Side-chain swaps in a nanobody against a bacterial secretion activator protein

The target was a bacterial secretion activator protein: MNFEQAIEHVLSSEGGFTMDADDPGNWTGGKKGKGILHGTKFGISAASYPGLNIKNLSRPEAIQIYKRDFWDKYKVDTLPSQIRLHFFDVCVNSGISRAVKILQRSLGVTADGDFGPVTVKNLSKANVWKYARERSDFYINHVKLYPVKQKYLAGWIGRVLDVTENSF

The starting nanobody, numbered sequentially along its chain, was: ELQLVESGGGLVQAGGSLTVSCAASGFTLYGYYMGWSRQAPGKERELVAAIYSGGSTEYADTVKGRFTISRDNAKNTLYLQMNSLKPEDTAMYYCAKATFGLDGRFRYWGQGTQVTVSG

Backbone model:
Amino acid sequence: MNFEQAIEHVLSSEGGFTMDADDPGNWTGGKKGKGILHGTKFGISAASYPGLNIKNLSRPEAIQIYKRDFWDKYKVDTLPSQIRLHFFDVCVNSGISRAVKILQRSLGVTADGDFGPVTVKNLSKANVWKYARERSDFYINHVKLYPVKQKYLAGWIGRVLDVTENSF
Amino acid sequence: ELQLVESGGGLVQAGGSLTVSCAASGFTLYGYYMGWSRQAPGKERELVAAIYSGGSTEYADTVKGRFTISRDNAKNTLYLQMNSLKPEDTAMYYCAKATFGLDGRFRYWGQGTQVTVSG
């Protein structure tokens, strides 16, 4: 699994330019009515990139942002190939701390969210099925904490299965 | 590229029925949280109906019992069947898609189709 394969999977769920004023992510200040309504394109939001010209963002430019700020920043190329897509997908959808904690649980080490020496030493234990199991357990436990989100669980588990299938 | 294209809007008499459609391309709509929202002139956009990946549905109180959301996975199309239409149902109707974030927010929207209900 390389970046070019992974980014195509991630972008398949993202659309073109949107300016929905009710979406906090479309405002440069990160809240409805805060800053300027600049929108989102290819999953790249005004809230995350307030100085970026979102409307005129090209697909290649968006891909370079994902490479720079997710794939290279979190050194996804240094992970075992079979877990890279899952790790990247969680980084994009739920953030780096969660991606690392799921990895750590799948390795059987302390899930502190810090990609440190103990985690690195145990990377040889990485297994896509263990990662998928721990990612699924995260969503199930999240619903236990926030029962109103039960309606999303089937979709989240479906995503885990799709990503697992595309990790081979 | 992901696209959502609504169609089937038009003028209908109060008490009548209408079905609006949303053709999805660039993704398989099965597996996503999908919905219909509407916006009348001078009003905020409101969620009308939603269908979740597992097939369960949710409706605004103002349309419950009159509107039915459904999907046809073979045609990759989302539907809203609207019965017993009232003048207050007059609005632009938008198809919407969420992503896999934890907030469940609709992220991508179609251009809309106009529904006008006359007395």

All structures and binding effects here were computed predictions, not measurements.

The first mutant, F100G in the nanobody's CDR3, was predicted to weaken binding greatly. The phenylalanine had rested against the target's G155 and R159, and without it the model could not place the nanobody reliably. Glycine probably cost both packing surface and loop rigidity. The starting design remained the template, the best design so far and the base for the next swap.

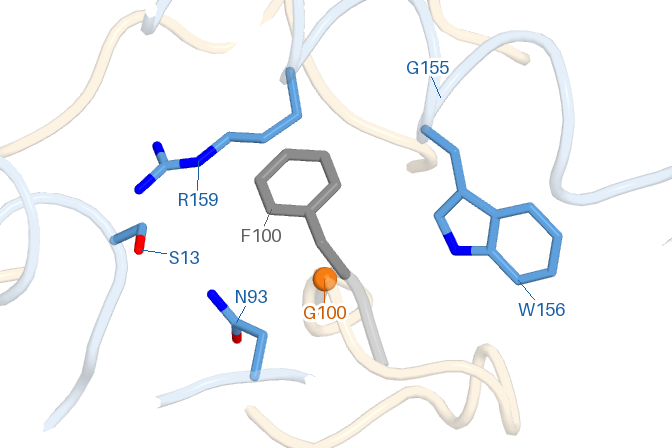
F100G near target G155, W156 and R159, with the old side chain gray, the new one orange and target residues blue. Only one of the repeated predictions is pictured each time, with dashes for its possible hydrogen bonds; the description keeps to bonds found in a majority of the models.

Computed binding also fell steeply with R105M. This CDR3 arginine had hydrogen-bonded to the backbone of target D22 and lain against D23 and P24, whereas the mutant gave no dependable complex. Methionine keeps much of arginine's length, so this acidic loop seemed to need the charged, hydrogen-bonding tip.

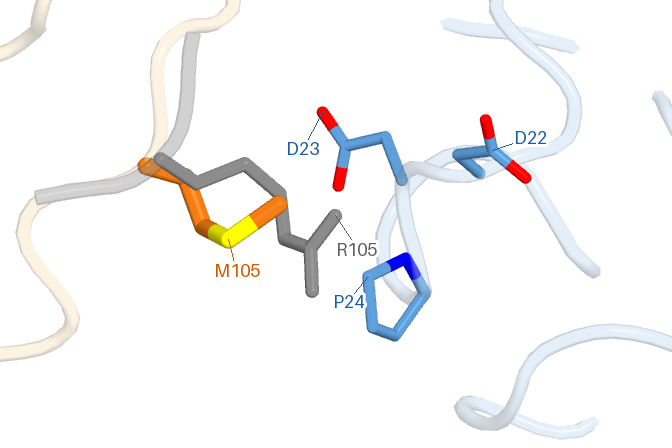
R105M beside target D22, D23 and P24.

G101R was expected to enhance affinity, and it became the template. Glycine had only grazed the target's N93 and W156, while arginine reached the backbone of V92 with a hydrogen bond. Next door, the binder's L102 picked up a contact with target R98.

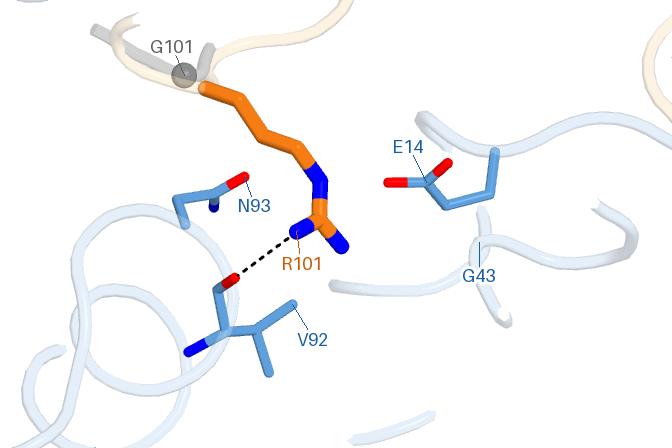
G101R among target E14, G43, V92 and N93.

Pairing Y52F in CDR2 with R101Y gave a mutant far inferior by the score. Either ring at 52 lay against target K151. Tyrosine at 101 traded the bond to target V92 for one to E14 and leaned on N93, while the binder's L102 lost target R98 and R105 lost its bond to target D22. The contacts changed more at 101, but neither swap was tested alone.

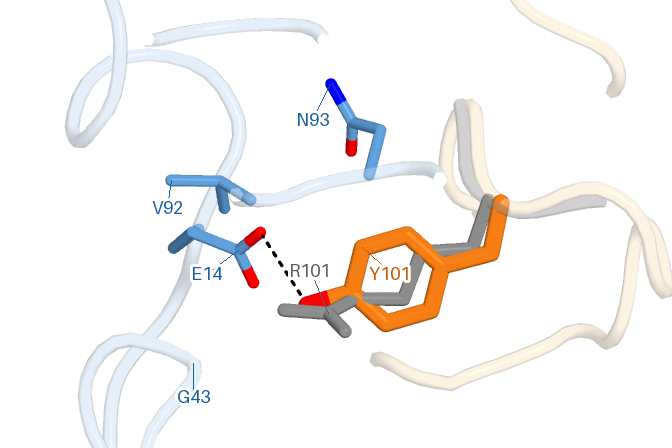
R101Y with target E14, G43, V92 and N93.

F100D was expected to reduce affinity sharply. In the template, the phenylalanine covered the target's S13, G155, W156 and R159. Aspartate formed a salt bridge with R159 and a hydrogen bond to S13, but gave up G155 and W156, and the salt bridge from binder E58 to target K151 disappeared. Matching a nearby charge apparently could not replace a broad, buried ring.

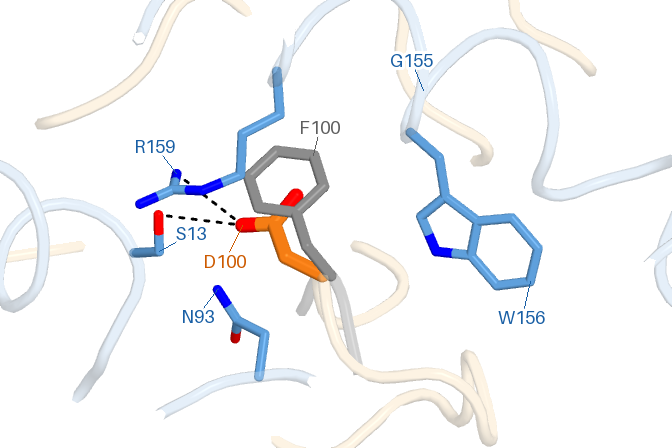
F100D beside target S13, G155, W156 and R159.

With Y32L in CDR1, computed binding went down. Tyrosine had sat against target S13, and the shorter leucine found no lasting partner. The binder's F100 also lost its contact with target G155 and its backbone hydrogen bond to W156, suggesting that Y32 helped seat CDR3.

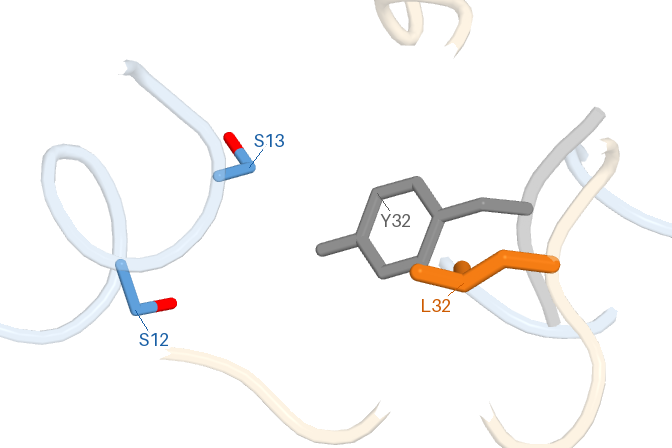
Y32L next to target S12 and S13.

The double swap R101W and L102F was predicted to weaken binding severely. R101 had bonded to target V92, and L102 had nestled among the target's R98, F138, Y139, H142 and W156. The mutant yielded no trustworthy arrangement. Two adjacent bulky rings may have crowded the site, though their effects could not be separated.

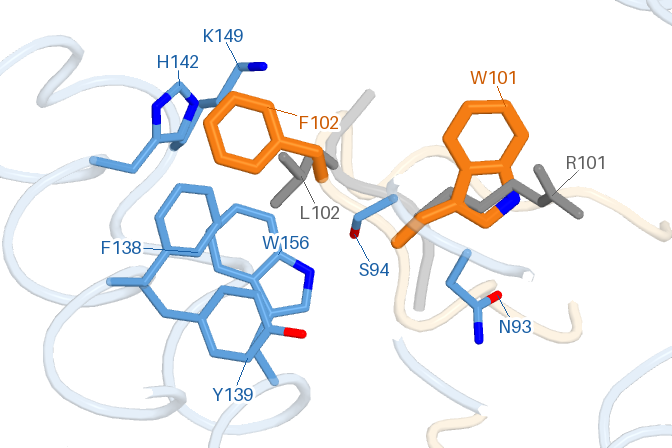
R101W and L102F near target N93, F138, Y139, H142 and W156.

By the score, F106Q was far inferior to the template. The phenylalanine had only brushed target D20 and glutamine held no steady contact, so direct interactions explained little. Elsewhere, the binder's Y32, E58 and Y108 lost their links to target S13, K151 and G43, respectively. The ring may have supported the shape of CDR3 from within.

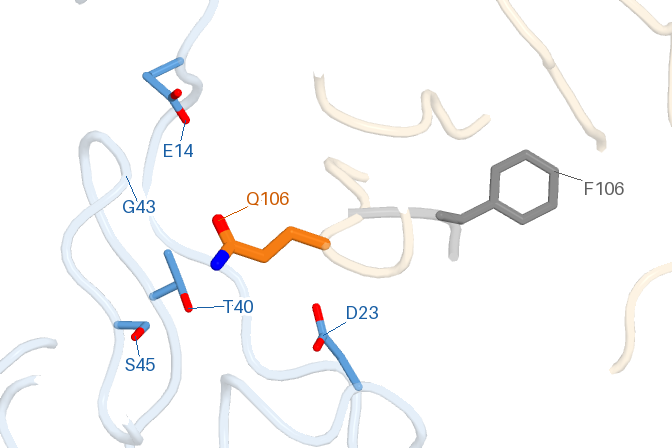
F106Q, with the old binder laid onto the new pose, near target E14, D23, T40 and G43.

F100Q sent computed binding far down. Glutamine kept the backbone hydrogen bond to target W156 and still touched R159, but lost the ring's packing against S13, G155 and W156. The binder's R101 also let go of target V92. Taken with glycine and aspartate, this suggested that position 100 needed a large hydrophobic face.

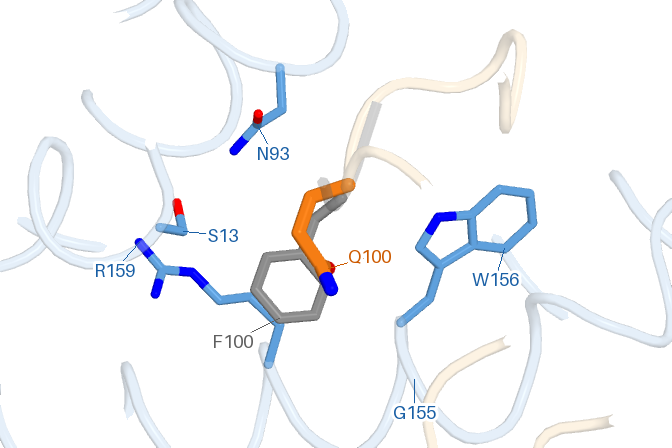
F100Q among target S13, G155, W156 and R159.

R101L was expected to reduce affinity by a wide margin. Leucine rested on target N93 but had no side-chain donor for the backbone of V92. The binder's R105 and Y108 lost hydrogen bonds to target D22 and G15 as well. A long, flexible side chain with a charged tip seemed to suit this polar spot better than a greasy one.

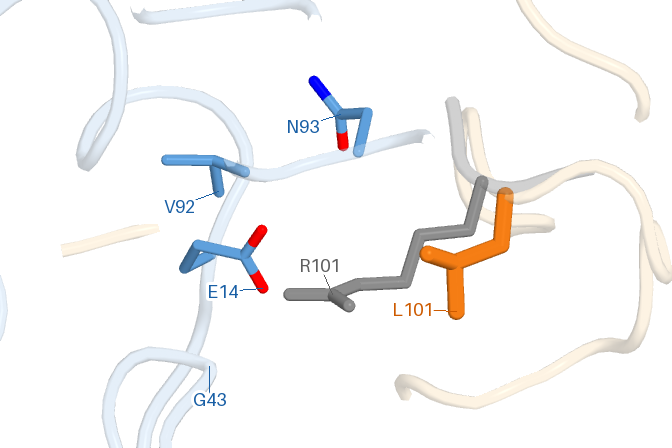
R101L near target E14, G43, V92 and N93.

Together, G31K and T99N were predicted to strengthen binding, and both joined R101 in the template. The old residues had hardly met the target. Lysine in CDR1 now formed a salt bridge with target D162, and asparagine in CDR3 hydrogen-bonded to target E14. Either or both could explain the gain, which came even though binder F100 lost its packing on target W156 and R101 its bond to target V92.

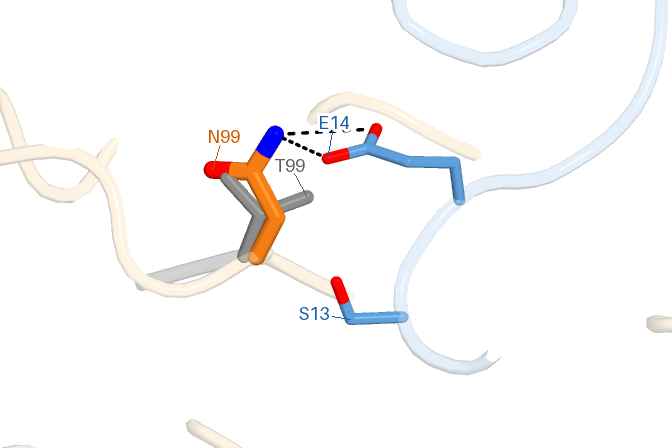
T99N beside target S13 and E14.

Computed binding went up with Y33D, which was carried forward. Tyrosine had pressed against target Y152, which aspartate scarcely reached. The binder's F100 regained its packing on target W156 and K31 settled against target D162, although other contacts went, including a hydrogen bond from binder W109 to target D20. The smaller residue may have let the loops seat better, but the contacts gave no clear answer.

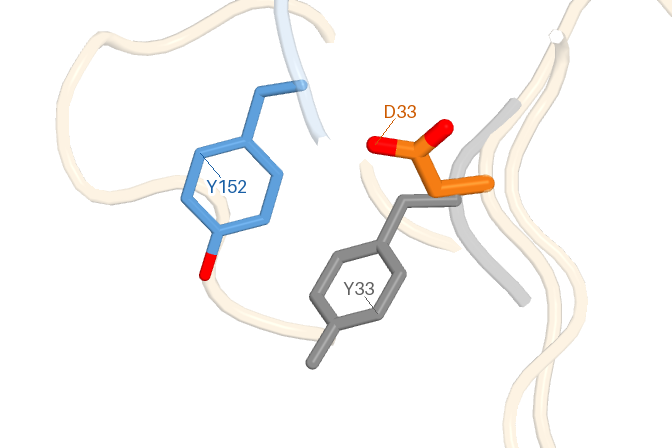
Y33D next to target Y152.

The mutant carrying K97R and L102F was inferior by the score. Arginine kept lysine's hydrogen bond to the backbone of target S13. Phenylalanine met the same aromatic target residues as leucine, but its backbone bonded to N93 instead of K149, and binder F100 lost packing on target G155 and W156. The larger ring may have shifted the loop, though K97R could also have contributed.

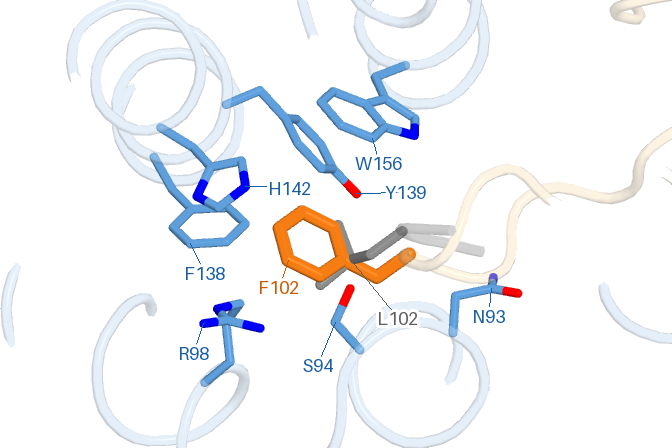
L102F among target N93, F138, Y139, H142 and W156.

G26D with L102N was predicted to weaken binding. Position 26 in CDR1 went from skimming target S12 to having no stable contact. Asparagine at 102 hydrogen-bonded to target S94 and abandoned the pocket formed by F138, Y139, H142 and W156. That lost hydrophobic packing seemed the likelier cause, although the swaps came together.

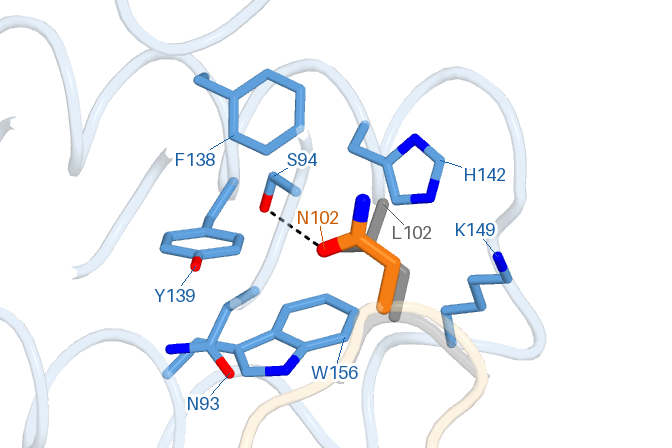
L102N with target S94, F138, Y139, H142 and W156.

On its own, L102H lowered computed binding. Histidine made only glancing contact with the target's N93, S94, K149 and W156, keeping neither leucine's fit in the pocket nor its backbone bond to K149. This single swap supported the inference that the pocket preferred a compact, nonpolar side chain.

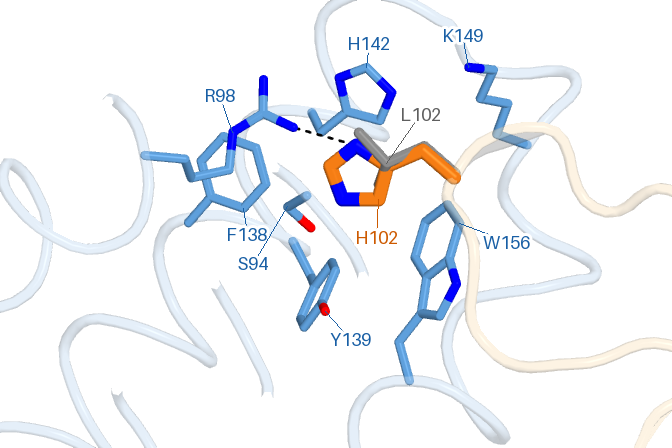
L102H near target S94, F138, H142, K149 and W156.

Y108T left predicted affinity about unchanged, and the template kept its tyrosine. Threonine preserved the packing and backbone hydrogen bond at target G15, while dropping the ring's contacts with E14, T18 and G43. Those extra interactions apparently added little on balance, so a busy-looking residue need not be an essential one.

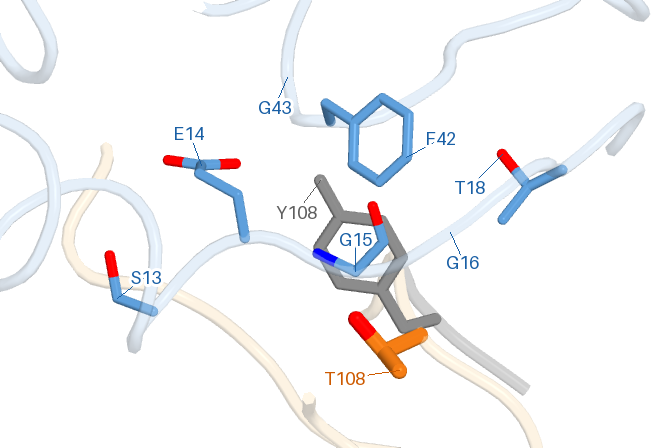
Y108T beside target E14, G15, T18 and G43.

G104L was expected to reduce affinity. Leucine packed against target Y152, which glycine had only just reached, but the neighboring binder residue R105 lost its hydrogen bond to target D22. Glycine may have allowed a turn in CDR3 that mattered more than the added contact.

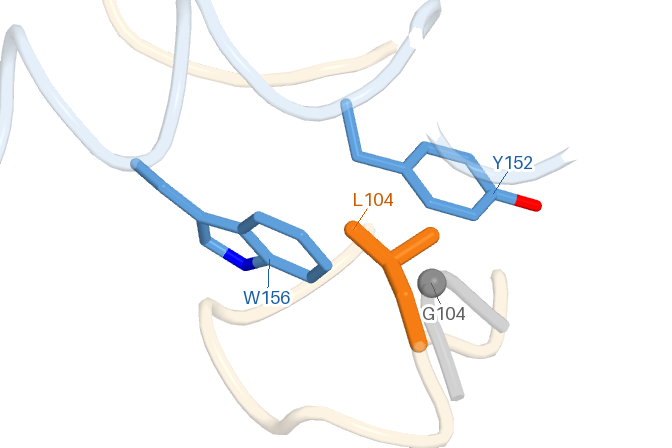
G104L near target Y152 and W156.

The best design overall carried G31K, Y33D, T99N and G101R. It was far superior to the start by the score, with a confidently modelled interface: ELQLVESGGGLVQAGGSLTVSCAASGFTLYKYDMGWSRQAPGKERELVAAIYSGGSTEYADTVKGRFTISRDNAKNTLYLQMNSLKPEDTAMYYCAKANFRLDGRFRYWGQGTQVTVSG

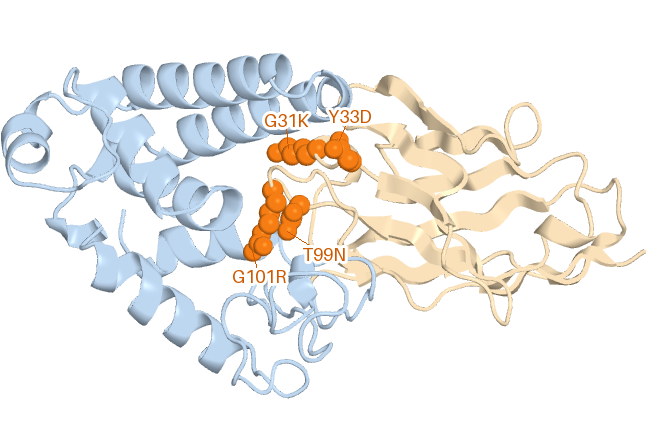
The final complex, with the target pale blue, the binder pale orange and side chains that differ from the start as orange spheres.

Against this target, the predictions favored an interface carried by CDR3, with two hydrophobic anchors. One was phenylalanine at 100, spread over the target's S13, G155, W156 and R159. The other was leucine at 102, in the target pocket of F138, Y139, H142 and W156. Around them, the model preferred arginine at 101 to reach the target backbone, arginine at 105 against the acidic target loop at D22 and D23, and glycine at 104 and phenylalanine at 106, probably for loop shape. In CDR1 it favored tyrosine at 32 and aspartate over tyrosine at 33. Lysine at 31 and asparagine at 99, facing target D162 and E14, were favored as a pair, and position 108 tolerated threonine.

The predictions argued against glycine or polar residues at 100, polar residues and possibly larger rings at 102, hydrophobic replacements for the arginines at 101 and 105, and bulk at 104. A new hydrogen bond or salt bridge did not pay in the model when it came at the cost of a hydrophobic anchor.